# Designing a nanobody against a DUF1292 domain-containing protein

The target, a DUF1292 domain-containing protein from Negativicutes: MKVRYIGPNQGVDAFTSNKIYAVVGVKVPWIKIIDDSGEDYVYLINEPRLLDSEVSGKFEIVEDDENGTLKKAFDEAKKWANPN

The starting nanobody, numbered sequentially along its chain: QVQLVESGGGLVQAGGSLRLACIASGRPVSRYNMAWFRQAPGKEREFVAAIDQLRGSTYYGESVKGRFTISRDNAKNTVYLQMNRLKPEDTAVYFCAADRGFPEDYDNEEEYKFWGQGTQVTVSS

Folding the sequences together gives this model.
């Protein structure tokens, strides 16, 4: 499972604009990603940013598994961001 | 891996205040769910407070709610526990803990992978 980060760079070791990242876990509304540090960290699906960053980008699904795990998680996360 | 060292423990009179520090090295504290636990002699380890790595939401054990405050200073790579209106029942070894997992079980010590050595707090009457 893989996502692309779209937005401004996040720190020196979190996300680089337009880079593709491996997803190693999903638990709505969270996603666990091997980021630029080379280690796995938890992010919000709808708000991929470092805690101290006021600027967020977004994730784009690049590669899903046979069960559509990322697609299902992203769809469910939209309900959390837009409850109405 | 993140390494954690607690400091600021000591002897304080009942009703007094104390601030504990958990100084991290190796990784930024902002990348971790951080917590304080405490253990009195002959008792099980007890959840005290937590701050999550996502939005910095704070959580407190019922016995300390309203008296203790957890906070984070990313510039110093340090998590603090401000303890006010201390009681003899607060006497314990206080441990700092960290985890990179999903943040939903913040009060379960089994979820925390990294631990400090502890600092003694003694509250005298």
């Amino acid at each position: 499972m893989k996502v692309r980060y779209i937005g401004p760079n996040q720190g020196v070791d979190a996300f680089t604009s337009n880079k593709i990242y491996a997803v190693v876990g999903v638990k709505v509304p969270w996603i666990k990603i091997i980021d630029d540090s080379g280690e796995d960290y938890v992010y919000l699906i709808n708000e991929p940013r470092l805690l101290d960053s006021e600027v967020s980008g977004k994730f784009e699904i690049v590669e899903d598994d046979e069960n559509g795990t990322l697609k299902k998680a992203f769809d469910e996360a939209k309900k959390w961001a837009n409850p109405n | 891996q993140v390494q954690l060292v607690e400091s600021g423990g000591g002897l304080v009179q009942a009703g007094g205040s104390l601030r504990l520090a958990c100084i991290a090295s190796g990784r930024p504290v902002s990348r971790y769910n951080m917590a304080w636990f405490r253990q009195a002699p002959g008792k099980e380890r007890e959840f005290v407070a937590a701050i999550d790595q996502l939005r910095g939401s704070t959580y407190y054990g019922e016995s300390v709610k309203g008296r203790f405050t957890i906070s984070r200073d990313n510039a110093k790579n340090t998590v603090y526990l401000q303890m006010n209106r201390l009681k003899p029942e607060d006497t314990a070894v206080y441990f700092c803990a960290a985890d990179r997992g999903f943040p939903e079980d913040y009060d379960n010590e089994e979820e925390y992978k990294f631990w400090g050595q502890g600092t003694q707090v003694t509250v005298s009457s």

All structures and outcomes here are computed predictions, untested by experiment.

## G101D

What does G101D in CDR3 do? Predicted binding is about the same, so the starting design remains the parent. Gly101 only grazes the target's Lys32 and Val42, whereas aspartate forms a salt bridge with Lys32. Losses elsewhere may cancel that gain: the binder's Gln53 gives up its hydrogen bond to the Val42 backbone, and its Glu104 leaves the target's Trp30.

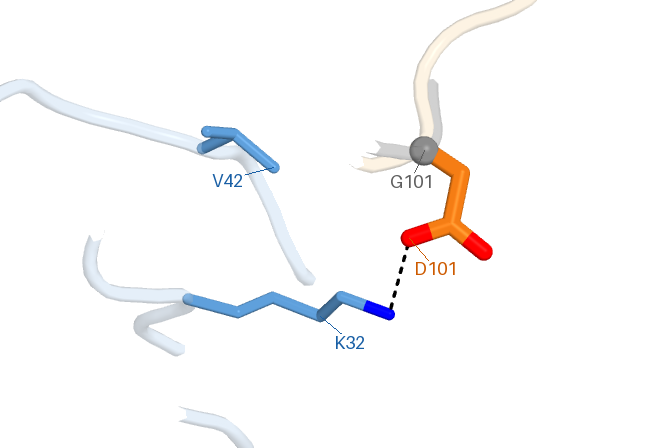
G101D near the target's Lys32 and Val42, with the old side chain gray, the new one orange and target residues blue. The close-ups each come from a single predicted structure, whose polar contacts are dashed; the text follows the consensus of the predictions, so the two can differ.

## S30R

How does S30R in CDR1 fare? It scores level with the parent and is not kept. Serine brushes the target's Leu51, while arginine pairs with its Asp13. The binder's Arg31 already engages that aspartate, so another positive partner may add little.

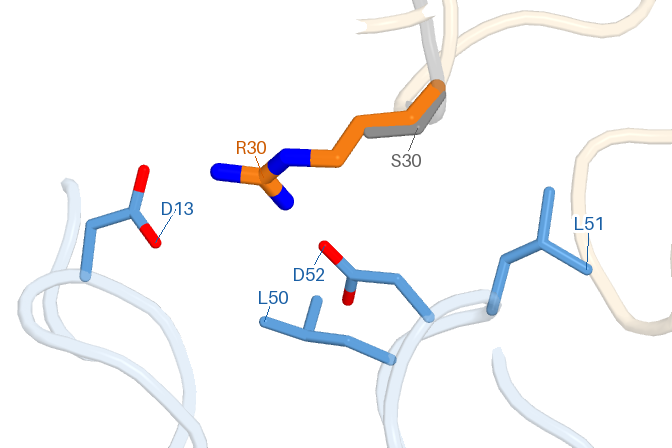
S30R with the target's Asp13, Leu50, Leu51 and Asp52.

## L54P and P103M

What happens with L54P in CDR2 and P103M in CDR3? This candidate is less likely to bind, by the model, and is dropped. In the parent, Leu54 rests against the target's Trp30, Val42 and Tyr43, and Pro103 also meets Trp30. The candidate cannot be placed reliably. Proline restricts the backbone, so adding or removing one could reshape either loop.

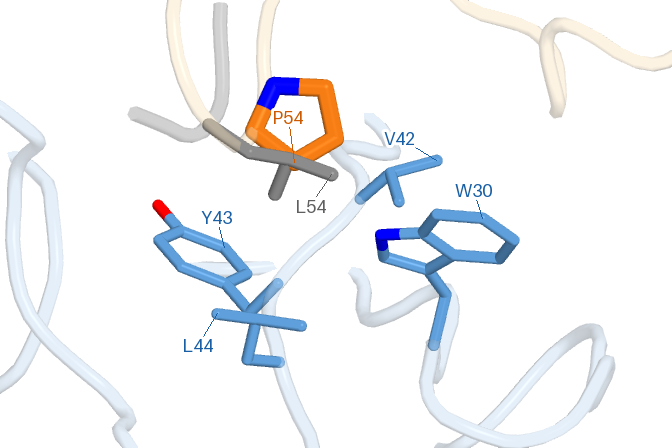
L54P with the target's Trp30, Val42, Tyr43 and Leu44.

## R27I

What is the effect of R27I in CDR1? Predicted binding hardly moves, and the parent stays. Arg27's salt bridge to the target's Glu39 disappears, and isoleucine finds no lasting partner. Compensation is plausible: the binder's Arg100 takes over Glu39, and its Asp105 pairs with the target's Lys27.

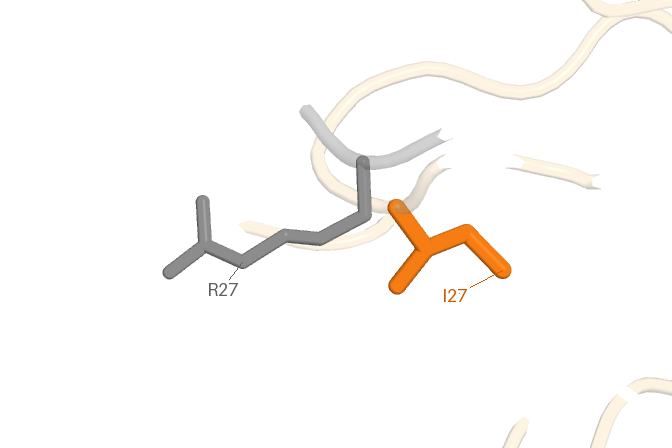
R27I, with the old binder laid onto the new pose and no target residue near enough to draw.

## E104D

Does E104D in CDR3 matter? It is predicted to boost binding, and this candidate becomes the parent. Like glutamate, aspartate lies against the target's Lys27 and Trp30 and forms a salt bridge with the lysine. The unchanged contacts do not explain the gain, though a shorter side chain may lose less freedom on binding.

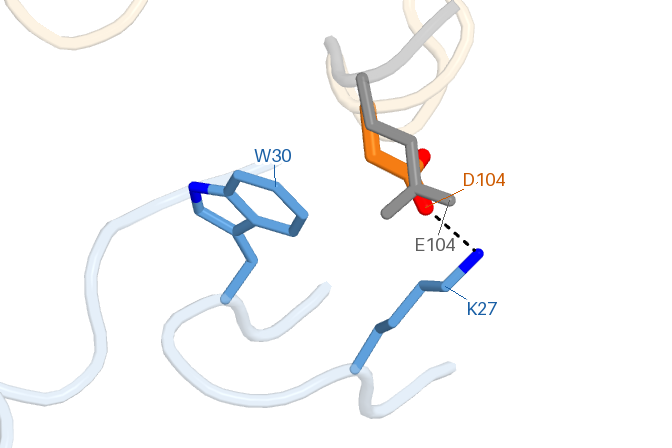
E104D with the target's Lys27 and Trp30.

## F102I

What follows from F102I in CDR3? The candidate scores far below the parent and is discarded. Phe102 nestles among the target's strand residues Gly25, Val26, Lys27, Trp30, Lys32 and Val42. With isoleucine, no dependable arrangement of the complex emerges. A smaller, branched side chain probably cannot cover the surface that a flat ring does.

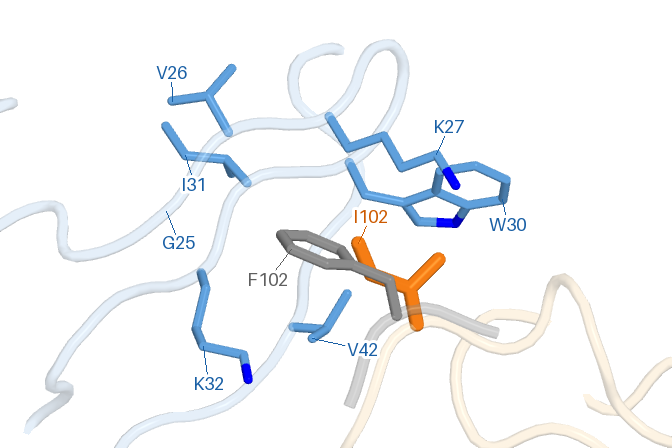
F102I with the target's Gly25 to Lys27, Trp30 to Lys32, and Val42.

## F102W

How does F102W compare? Predicted binding is stronger, making this the new parent. Tryptophan keeps phenylalanine's partners and also reaches the target's Ile31, suggesting that the larger ring fills the site more fully. Elsewhere, the binder's Arg27 gains a hydrogen bond to the target's Tyr41, and Arg100 a salt bridge to its Glu39.

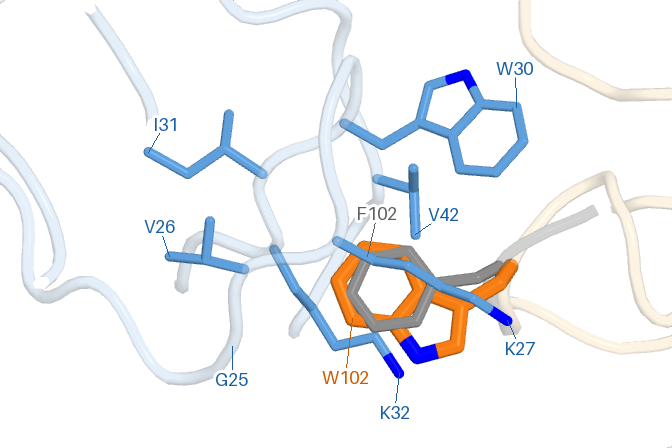
F102W with the target's Gly25 to Lys27, Trp30 to Lys32, and Val42.

## L54A and G101D

What do L54A and G101D do together? They are predicted to diminish binding and are not kept. Alanine trades leucine's close fit against the target's Trp30, Val42 and Tyr43 for glancing contact with Trp30, Leu44 and Leu51. Asp101 again pairs with the target's Lys32, while the binder's Arg27 loses its hydrogen bond. G101D alone was neutral in an earlier parent, which points tentatively to the lost hydrophobic bulk at position 54.

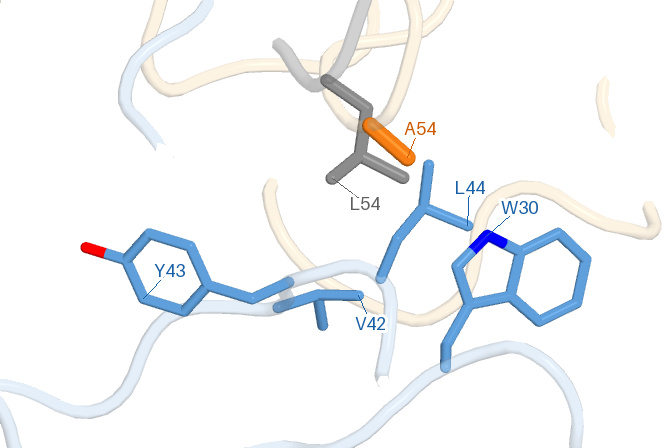
L54A with the target's Trp30, Val42, Tyr43 and Leu44.

## D104V

Where does D104V leave the design? It is far less likely to bind, by the model, so aspartate stays. Valine still lies against the target's Lys27 and Trp30 but cannot form the salt bridge. Negative charge therefore seems to be what this position chiefly supplies.

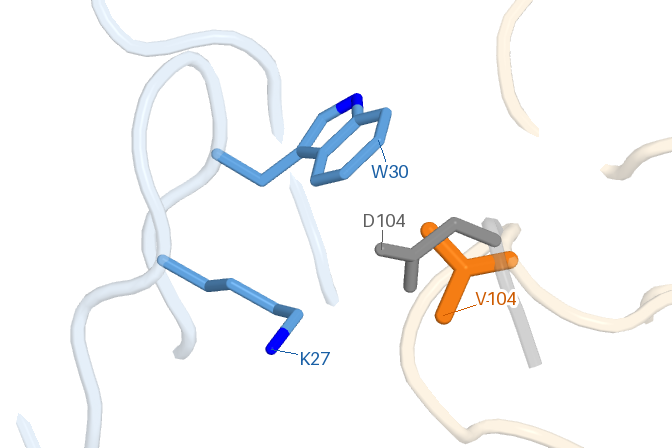
D104V with the target's Lys27 and Trp30.

## R27I and R100V

How does R27I fare alongside R100V in CDR3? The candidate scores below the parent and is set aside. Arg100 forms salt bridges with the target's Glu39 and Asp40, hydrogen-bonds to the Asp40 backbone and leans on Tyr41. Valine retains only the Tyr41 contact. Ile27 loses arginine's hydrogen bond to that tyrosine, which the binder's Tyr32 now touches. Since R27I was tolerated earlier, position 100 is the likelier cause, although this pair does not isolate it.

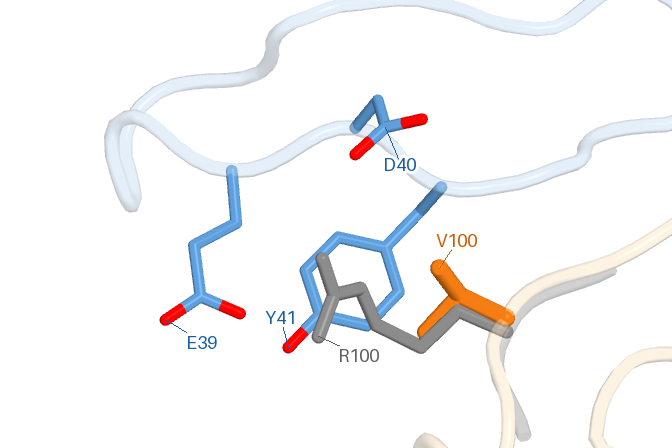
R100V with the target's Glu39, Asp40 and Tyr41.

## L54I and W102F

What comes of combining L54I with W102F? Predicted binding is essentially unchanged, and the parent is retained. Isoleucine keeps the target's Trp30 and Val42 but exchanges Tyr43 for Leu44. Phenylalanine gives up the target's Ile31, and the binder's Arg27 loses its hydrogen bond. Because tryptophan earlier scored above phenylalanine, Ile54 may be making up the difference.

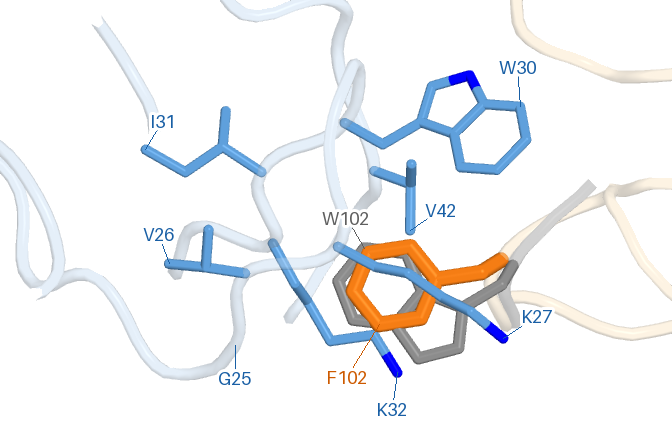
W102F with the target's Gly25 to Lys27, Trp30 to Lys32, and Val42.

## R55H

What does R55H in CDR2 change? Predicted binding is weaker, and the replacement is dropped. Arg55 has a salt bridge and a backbone hydrogen bond with the target's Glu47, but also sits against the like-charged Arg49. Histidine leaves these for the target's Leu44, and the binder's Arg31 slips off the target's Leu50. The losses may outweigh the new contact, though the cause is uncertain.

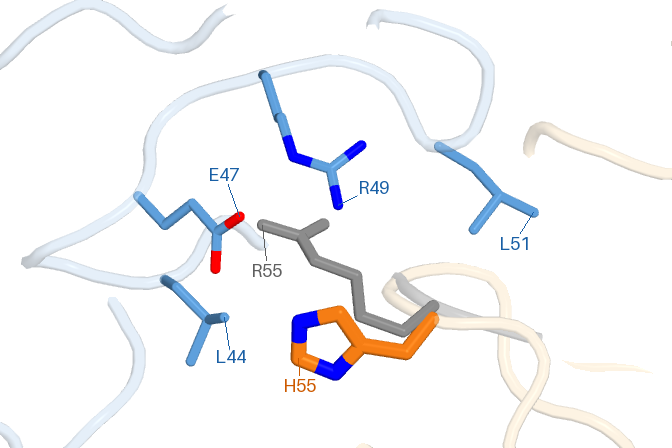
R55H with the target's Leu44, Glu47, Arg49 and Leu51.

## L54V and R55Q

What about L54V with R55Q? This candidate is more likely to bind, by the model, and becomes the parent. Valine contacts the target's Trp30, Val42 and Leu44, as isoleucine did, letting go of Tyr43. Glutamine leaves the target's Glu47 and the repulsive Arg49 to settle against Leu44. Histidine made the same exchange yet scored below its parent, so relief of repulsion cannot be the whole explanation. Neither replacement can be credited alone.

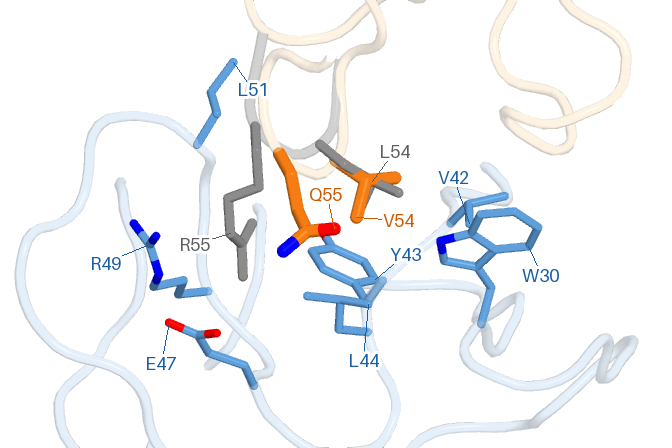
L54V and R55Q with the target's Trp30, Val42 to Leu44, Glu47 and Arg49.

## R31H and Q55Y

How does the pairing of R31H in CDR1 and Q55Y turn out? It is predicted to diminish binding sharply and is discarded. Arg31 forms salt bridges with the target's Asp13 and Asp35, hydrogen-bonds to Tyr43 and rests on Tyr41 and Leu50. Histidine, shorter and mostly neutral, keeps only Tyr41. Tyr55 stays on the target's Leu44 and adds packing and a hydrogen bond with Trp30, while the binder's Arg27 and Asp104 lose contacts. The dismantled Arg31 network is a plausible cause, but Tyr55 may contribute.

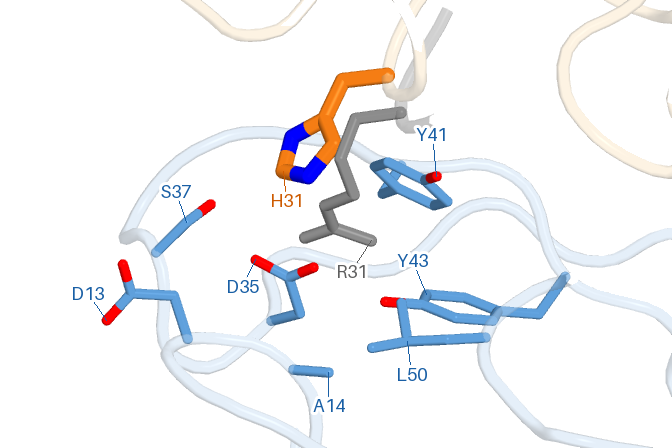
R31H with the target's Asp13, Asp35, Tyr41, Tyr43 and Leu50.

## P103Y

What does P103Y bring? The candidate scores far below the parent, so proline stays. Tyrosine preserves proline's contact with the target's Trp30 and adds a hydrogen bond to it, but the binder's Asp104 no longer nestles against the target's Lys27. Proline's rigidity may position its CDR3 neighbors, a role the extra bond cannot replace.

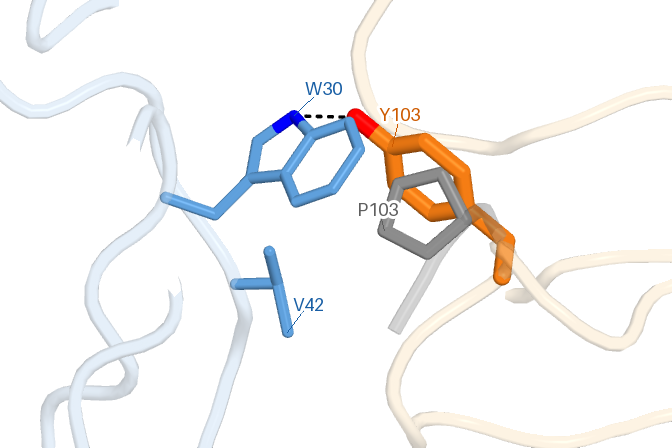
P103Y with the target's Trp30 and Val42.

## R100L and P103G

What results from R100L with P103G? Predicted binding is much weaker, and neither replacement is kept. The complex cannot be modelled with confidence, so the new contacts are unknown. Leucine lacks the charge that Arg100 offers the target's Glu39 and Asp40, and glycine likely loosens the loop where Pro103 meets the target's Trp30. Either could be responsible.

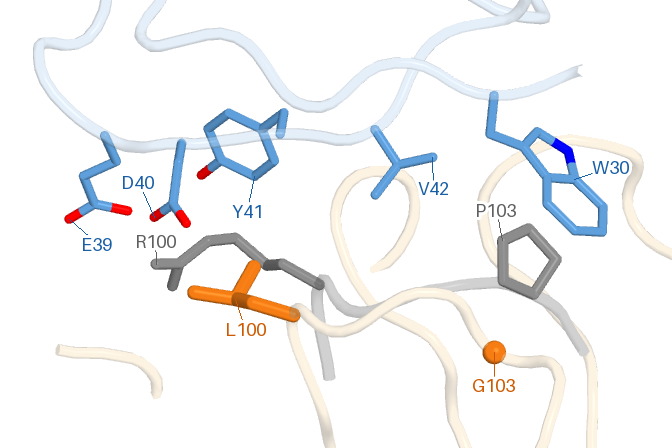
R100L and P103G with the target's Trp30 and Glu39 to Val42.

## D52R

How does D52R in CDR2 perform? It is less likely to bind, by the model, and the parent stands. The binder's Asp52 only skims the target's Leu51, and arginine makes no consistent contact. The effect looks indirect: the binder's Pro103 gains contact with the target's Val42, but Gln53 loses its hydrogen bond to that residue's backbone and Arg31 leaves the target's Leu50.

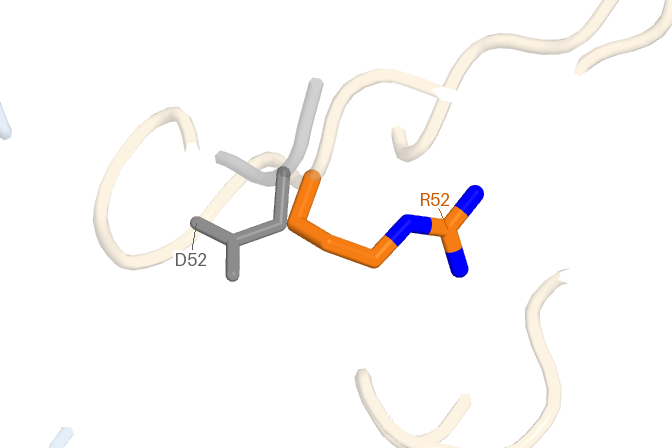
D52R, with no target residue near enough to draw.

## R31D

What does R31D do on its own? It is predicted to diminish binding greatly and is not adopted. Aspartate touches and hydrogen-bonds to the target's Tyr41 but loses arginine's links to Asp13, Asp35, Tyr43 and Leu50. With the histidine result, this suggests that the acidic patch needs a long, positive partner.

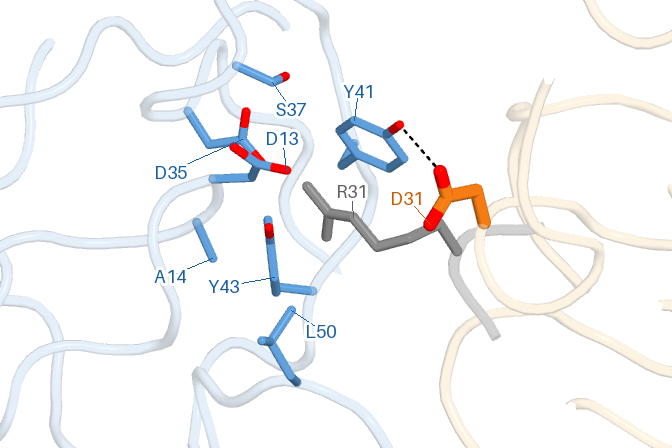
R31D with the target's Asp13, Asp35, Tyr41, Tyr43 and Leu50.

## W102L

How does W102L compare with the parent? It scores far below, and tryptophan stays. Leucine holds on to the target's Lys27, Trp30 and Val42 but misses Gly25, Val26, Ile31 and Lys32. As with isoleucine, hydrophobicity without a broad ring appears insufficient.

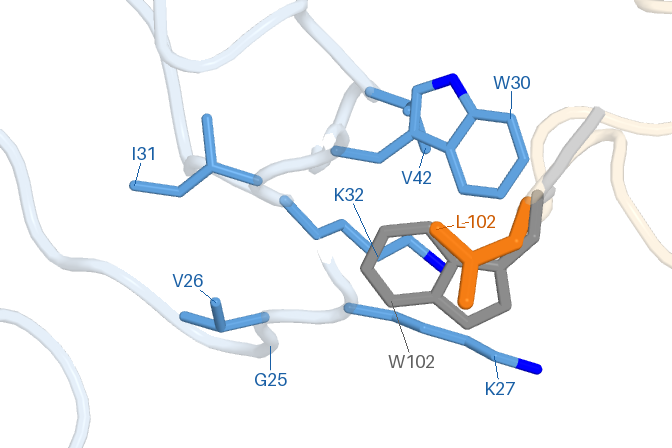
W102L with the target's Gly25 to Lys27, Trp30 to Lys32, and Val42.

## The final design

The best design carries L54V, R55Q, F102W and E104D. It scores far above the start, and its predicted interface is moderately confident.

Its sequence: QVQLVESGGGLVQAGGSLRLACIASGRPVSRYNMAWFRQAPGKEREFVAAIDQVQGSTYYGESVKGRFTISRDNAKNTVYLQMNRLKPEDTAVYFCAADRGWPDDYDNEEEYKFWGQGTQVTVSS

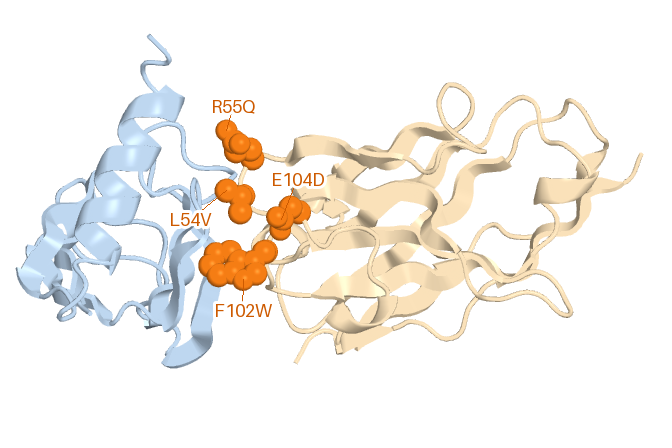
The final complex, with the target pale blue, the binder pale orange and side chains that differ from the start as orange spheres.

## What does this target want from a binder?

The predictions favor an aromatic ring at binder position 102, preferably tryptophan, covering the target's strands around Gly25, Trp30 and Val42. Beside it they favor proline at 103 and an acid at 104 for the target's Lys27, with aspartate ahead of glutamate.

They also favor arginine at 31 for the target's Asp13 and Asp35 and, less conclusively, at 100 for its Glu39 and Asp40. In CDR2, they prefer a branched hydrophobic residue at 54 against the target's Trp30 and Val42, with valine there and glutamine at 55 the best pairing tried.

The replacements to avoid, by the model, are aliphatic residues at 102, loss of the charges at 31, 100 or 104, substitutes for Pro103, arginine at 52 and histidine at 55. Extra salt bridges from positions 30 and 101 bring no predicted benefit.